The target is a Uma2 family endonuclease from Cyanophyceae.

Target sequence: MKYWFYWRSYINSNQQGGKVYTEVPCRTYKQGRRPDVAYLTPELVTEFGDVPTLPQSFPLIAEIVSPTDLAEELFLKAQEYLQSGCEEVWLVFPESQLVFVITDNQVCGFKAGDVVSFSKVLLGFSVAVDELLG

Starting minibinder sequence: QPPNEVSPAEVREIAEIAATALAYSPTLRRATIQLGPGQRLVVDKLSEPDPDGRVPHRATDTSPAGVEVFEFVIKVSQ

The predicted pose of the binder on its target:
């Protein structure tokens, strides 16, 4: 619940536009998926409007990891999004107090006590891990 | 010893998570993890999966206490 708040606050404060969604379905190259949190850029909001299912991945997605999730399946899902129009995936591990940000050219991790200090989609966005997970 | 340094056991857990991300990436070979002031973990995928799905990795944990290096294997589904 806190995670979508920080993205939504940022886009509003910075007049960036676009929309933040929770649990809205999309199509990857392989299947229908329902990311926990997603962001759609202003350009894509204009292109697709309020369709019930996005016909591609959102460009920015966050998945919140539960203790029962298999890491293999999470990272396969991340790659599936990245191959379907996603530019950046956040995997949030509340129990480990850890955030991974995965793009097509890097994997960066941030532990509690540190700041997630970049996003290639929300340029200039940063948030302390303690804020996200606290 | 600085307070709040991430323990070796926790570093290994984080390294295994990062290595799983690399093992399932078709293109990425390195993950960098900020573990706090003065502590950084780098995980390298050393090769692509062998026929049994084994993917070797090397982790380098750099902290004020020094540099610790260890190698390990992630097994992926083939």
């Amino acid at each position: 619940m806190k995670y979508w708040f920080y993205w939504r606050s940022y886009i509003n404060s910075n007049q960036q536009g676009g929309k933040v969604y929770t649990e809205v379905p999309c199509r990857t190259y392989k299947q229908g998926r329902r990311p926990d949190v997603a962001y759609l850029t202003p350009e894509l909001v204009t292109e697709f409007g309020d369709v019930p299912t996005l016909p591609q991945s959102f460009p920015l997605i966050a998945e919140i990891v539960s203790p029962t999730d298999l890491a293999e399946e999470l990272f396969l899902k991340a790659q599936e999004y990245l191959q379907s129009g996603c530019e950046e995936v956040w995997l949030v591990f509340p129990e480990s107090q850890l955030v991974f940000v995965i793009t097509d050219n890097q994997v960066c991790g941030f532990k509690a006590g540190d700041v997630v200090s970049f996003s290639k989609v929300l340029l200039g966005f940063s948030v302390a891990v303690d804020e996200l997970l606290g | 010893q600085p307070p709040n340094e991430v323990s070796p056991a926790e570093v290994r857990e984080i390294a295994e998570i990062a290595a799983t991300a690399l093992a399932y990436s078709p293109t990425l070979r390195r993950a960098t993890i900020q573990l706090g002031p003065g502590q950084r973990l780098v995980v390298d995928k050393l090769s692509e999966p062998d026929p049994d799905g084994r993917v070797p990795h090397r982790a380098t944990d750099t902290s004020p206490a020094g540099v610790e290096v260890f190698e390990f294997v992630i097994k992926v589904s083939q």

All structures and binding changes described here were predicted by computation, and none was measured.

## Design 1: position 11

V to I at position 11 of the binder was predicted to be tolerated, and the starting design remained the reference. This residue sat in the first helix and made no lasting contact with the target as either valine or isoleucine, so the extra methyl group presumably had nothing to act on.

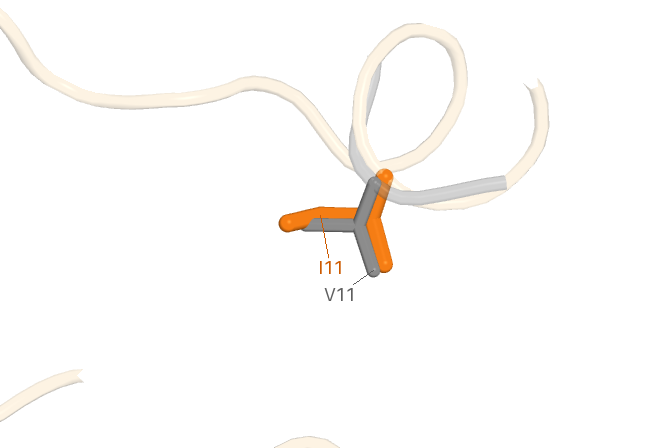
V to I at position 11, with the old side chain gray and the new one orange; target residues, blue in the close-ups, are too distant to appear here. Here and below, any dashes link polar atoms that lie close in one sampled model; the text counts only contacts that most of the models share.

## Design 2: position 17

With I to R at position 17, the design ranked about level with the reference and was not kept. The isoleucine, in the first helix, lay against target F75, F93 and F100. Arginine still reached F93 and F100, gave up F75 and hydrogen-bonded to target S96. Binder A18, Y24 and P26 also lost their packing on target F100, F75 and Q79, respectively. Arginine's long aliphatic stem can partly stand in for a hydrophobic residue, and the new hydrogen bond may have offset the losses.

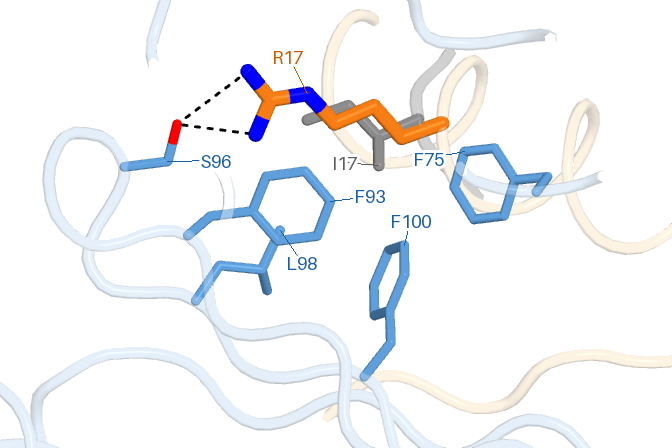
I to R at position 17, with target F75, F93, S96, L98 and F100.

## Design 3: positions 18 and 24

Together, A to L at position 18 and Y to F at position 24 were predicted to be severely damaging. In the reference helix, A18 rested on target F100, while Y24 hydrogen-bonded to target E72 and packed against E72, F75 and L76. The variant could not be placed reliably on the target. Leucine may have crowded F100, and phenylalanine lacks tyrosine's hydrogen-bonding hydroxyl, but the effects could not be separated.

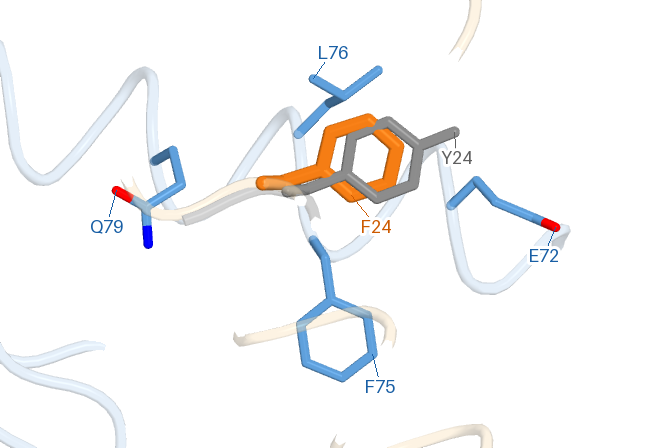
Y to F at position 24, with target E72, F75, L76 and Q79.

## Design 4: position 10

E to D at position 10 ranked worse than the reference. From the first helix, the glutamate lay against target K111 and formed a salt bridge with it, whereas aspartate held no stable contact. The charge was unchanged, so the likely problem was reach, aspartate being one methylene shorter.

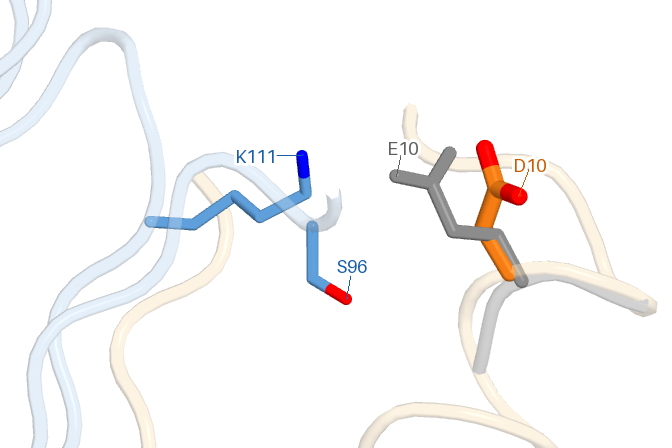
E to D at position 10, with target S96 and K111.

## Design 5: position 33

The substitution I to G at position 33 ranked far worse. I33 projected from the binder's first strand onto target F100 and G109, and with glycine no dependable binding arrangement emerged. Glycine removes the hydrophobic side chain and makes a strand more flexible, either of which could have undermined this part of the interface.

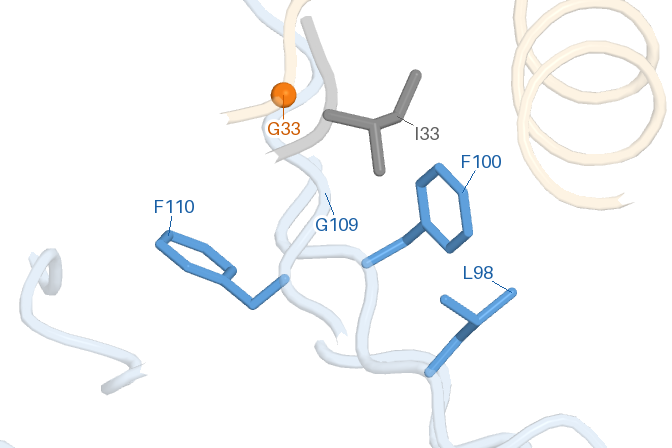
I to G at position 33, with target L98, F100, G109 and F110.

## Design 6: position 77

S to R at position 77 was predicted to be advantageous, and this design became the reference. The serine, in a loop near the binder's C terminus, had hydrogen-bonded to target E72. Arginine packed against that glutamate and made a salt bridge with it. A long, positive side chain appeared to suit this acidic stretch of target helix well enough to outweigh the lost contact between binder Y24 and target F75.

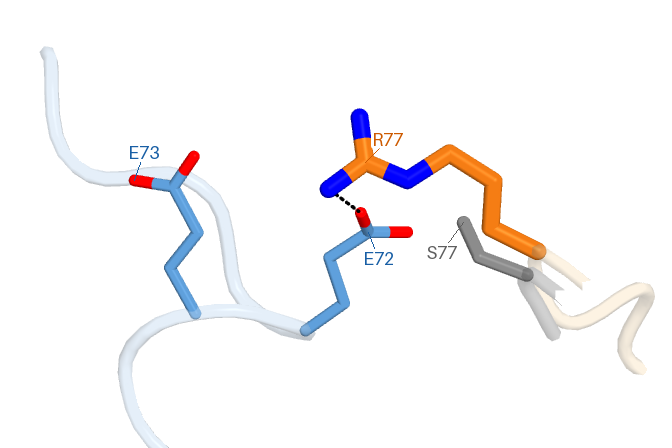
S to R at position 77, with target E72 and E73.

## Design 7: position 31

A to L at position 31 ranked far worse than the new reference. The alanine, in the first strand, had its methyl group against target V107. The leucine variant had no trustworthy placement, so its contacts could not be read. One plausible explanation was that the larger side chain did not fit where the strand approached the target.

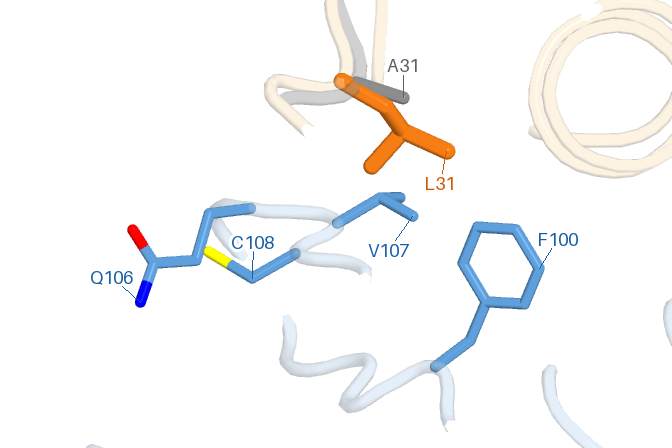
A to L at position 31, with the variant laid onto the earlier design's pose beside target F100, Q106, V107 and C108.

## Design 8: positions 31 and 32

Pairing A to V at position 31 with T to D at position 32 was predicted to be highly damaging. Valine kept the contact with target V107 and added F100. Next door, T32 had formed backbone hydrogen bonds with target V107 and G109, pairing the binder's strand with the target's, but aspartate kept only the link to G109.

Farther along, binder Q34 lost its packing on target F110, and binder G36 its hydrogen bond to target D114. In the preceding binder loop, T27 gained a hydrogen bond to the backbone of target D104, and L28 reached target V107. The pattern suggested a disturbed strand pairing, which could have come from valine's bulk, aspartate's low strand propensity or both.

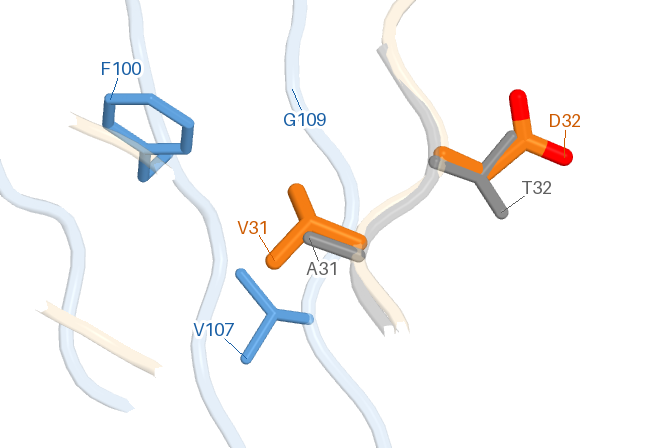
A to V at position 31 and T to D at position 32, with target F100, V107 and G109.

## Design 9: positions 17 and 32

The design carrying I to V at position 17 and T to I at position 32 ranked far worse. Both residues kept their target partners: V17 touched F75, F93 and F100, and the I32 backbone paired with V107 and G109. Elsewhere, binder I33 came off target F100 and binder Q34 off target F110, while binder T27 gained a hydrogen bond to the backbone of target D104. Looser packing along the strand may explain the drop, though neither substitution could be blamed individually.

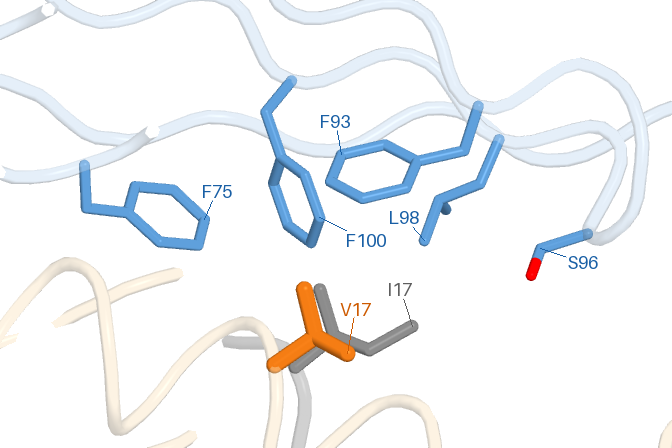
I to V at position 17, with target F75, F93, S96, L98 and F100.

## Design 10: position 33

I to S at position 33 was predicted to be very damaging. Where isoleucine had covered target F100 and G109, serine left the binder without a well-defined position. Serine does not loosen a backbone as glycine does, so the similar outcomes pointed to the missing hydrophobic bulk as the shared cause.

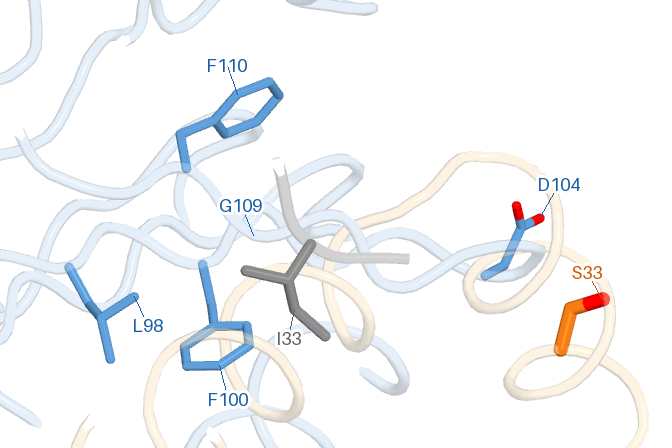
I to S at position 33, with the variant laid onto the earlier design's pose beside target L98, F100, D104, G109 and F110.

## Design 11: position 34

Q to S at position 34 left the ranking essentially unchanged, and the reference kept its glutamine. Both versions of this strand residue formed backbone hydrogen bonds with target G109 and K111. Glutamine also lay across target F110 and D114, whereas serine hydrogen-bonded to D114. With the backbone pairing intact, the exchange of packing for a polar contact seemed roughly even.

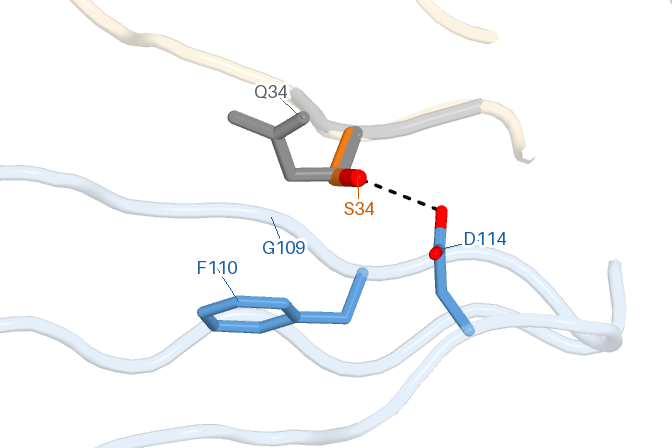
Q to S at position 34, with target G109, F110 and D114.

## Design 12: position 31

For A to I at position 31, the ranking was far worse. Alanine had fitted against target V107, but isoleucine, like leucine, gave no convincing complex. The design containing valine had also fared badly, albeit with a second substitution. Taken together, the variants suggested that this site had room for only a small side chain.

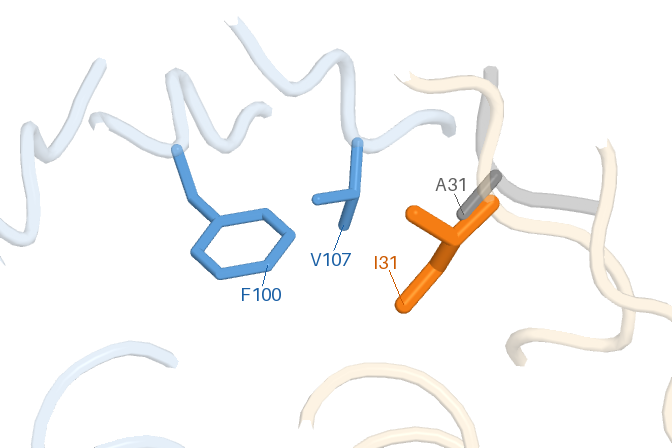
A to I at position 31, with target F100 and V107.

## Design 13: position 47

S to T at position 47 ranked better and joined R77 in the reference. Neither serine nor threonine at this binder loop position made a persistent contact with the target, so the contacts did not explain the gain.

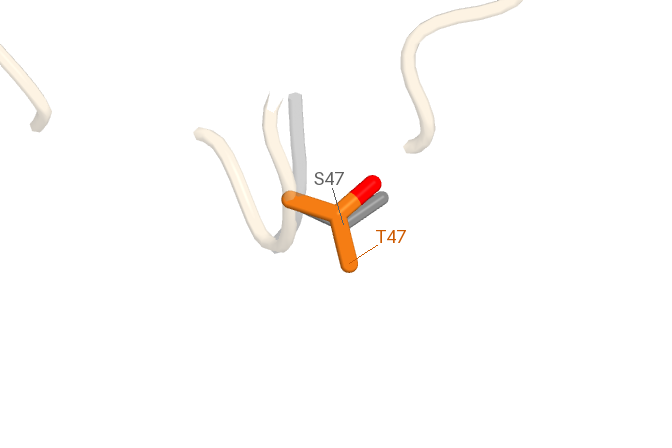
S to T at position 47, with no target residue near enough to be drawn.

## Design 14: positions 6 and 20

V to H at position 6, combined with T to A at position 20, was predicted to be strongly damaging. The loop residue at position 6 touched target K111 before and after. In the helix, T20 had spanned target A71 and F75, but alanine reached only F75. Binder I17 also lost its contact with F75, while binder Y24 regained its own. Thinner packing against the target helix was a plausible cause, although the histidine may have contributed.

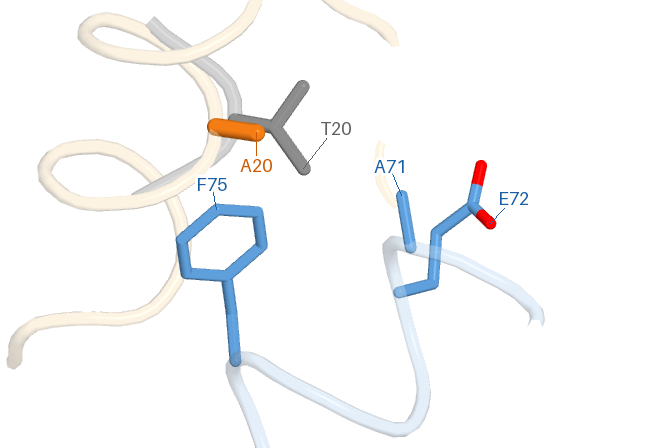
T to A at position 20, with target A71, E72 and F75.

## Design 15: positions 20 and 37

The combination of T to V at position 20 and P to R at position 37 ranked better, and both were carried into the reference. Valine has threonine's shape with a methyl in place of the hydroxyl, and it kept target A71 and F75 while adding packing on E72. In the loop after the first strand, proline had made no sustained contact, and arginine only grazed target G113. A more hydrophobic fit at position 20 would make chemical sense, but neither substitution was tested alone.

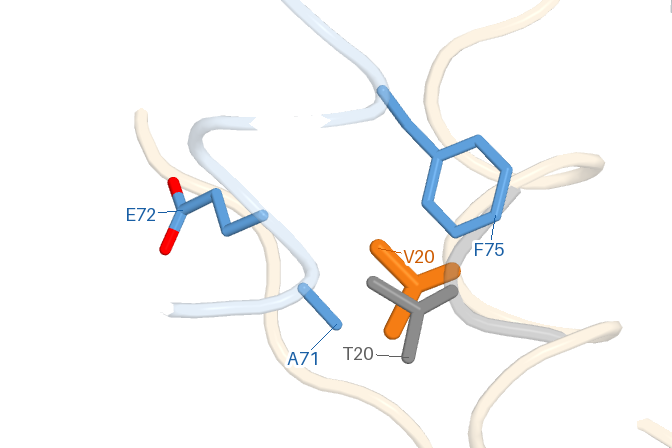
T to V at position 20, with target A71, E72 and F75.

## Design 16: positions 35 and 77

With L to Q at position 35 and R to E at position 77, the design ranked far worse. L35, in the first strand, had leaned on target K111, whereas glutamine merely brushed target D114. R77 had formed salt bridges with target E72 and E73 in this reference. Glutamate made no stable contact, as expected for a negative charge facing an acidic patch.

Target K111 also lost its salt bridge with binder E10, its packing with I14 and its backbone hydrogen bond with Q34. A new hydrogen bond from binder E13 to target S96, and packing of Q34 on target C108, apparently did not compensate. Either substitution could have driven the decline.

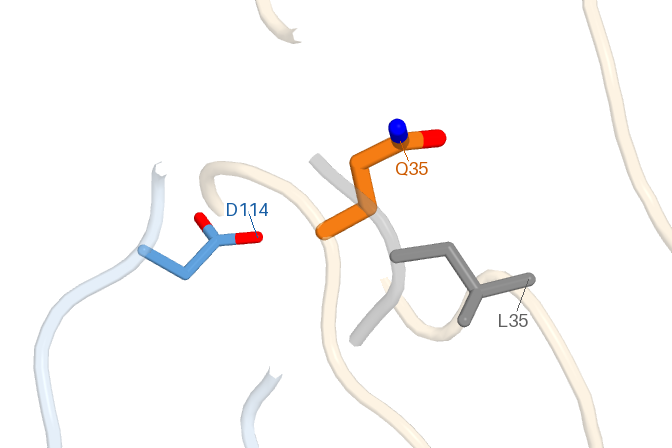
L to Q at position 35, with the old binder laid onto the new pose beside target D114.

## Design 17: position 32

T to F at position 32 was predicted to be damaging and was not kept. The backbone hydrogen bonds to target V107 and G109 survived, but binder I33 lost its packing on target F100, as it had in the design with isoleucine at position 32. Threonine may have helped hold the strand so that its neighbour could reach that ring.

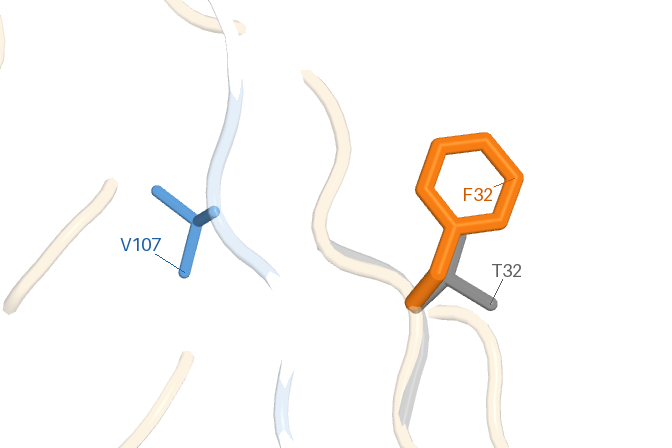
T to F at position 32, with target V107.

## The final design

Design 15 was the best overall and ranked far better than the start, with a confidently predicted interface. It carried T to V at position 20, P to R at position 37, S to T at position 47 and S to R at position 77.

Final sequence: QPPNEVSPAEVREIAEIAAVALAYSPTLRRATIQLGRGQRLVVDKLTEPDPDGRVPHRATDTSPAGVEVFEFVIKVRQ

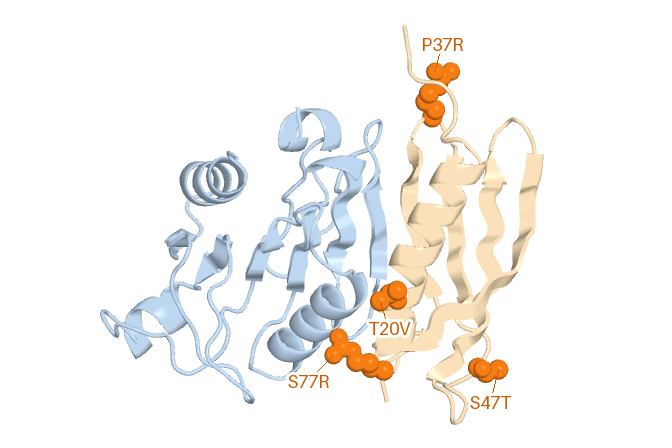
The whole final complex, with the target pale blue, the binder pale orange and the side chains that differ from the start as orange spheres.

## What this target wants from a binder

The predictions favored a binder strand paired, through the backbone of positions 32 and 34, with target V107, G109 and K111. They preferred a small alanine at 31, threonine at 32 and a bulky, hydrophobic isoleucine at 33 against target F100. Position 34 accepted glutamine or serine.

Alongside the strand, the favored helix covered target F75, F93, L98 and F100 with the nonpolar I14, I17, A18, V20 and A21, although arginine was tolerated at 17. Binder Y24 hydrogen-bonded to target E72. Flanking this surface, the predictions favored long side chains of complementary charge: glutamate at 10 for target K111, and arginine at 77 for target E72 and E73.

The clearest changes to avoid for predicted binding were a large side chain at 31, phenylalanine at 32, a small residue at 33 and a shorter acid at 10. Alanine at 20, aspartate or isoleucine at 32 and glutamate at 77 also looked unfavorable, but each was seen only alongside another substitution.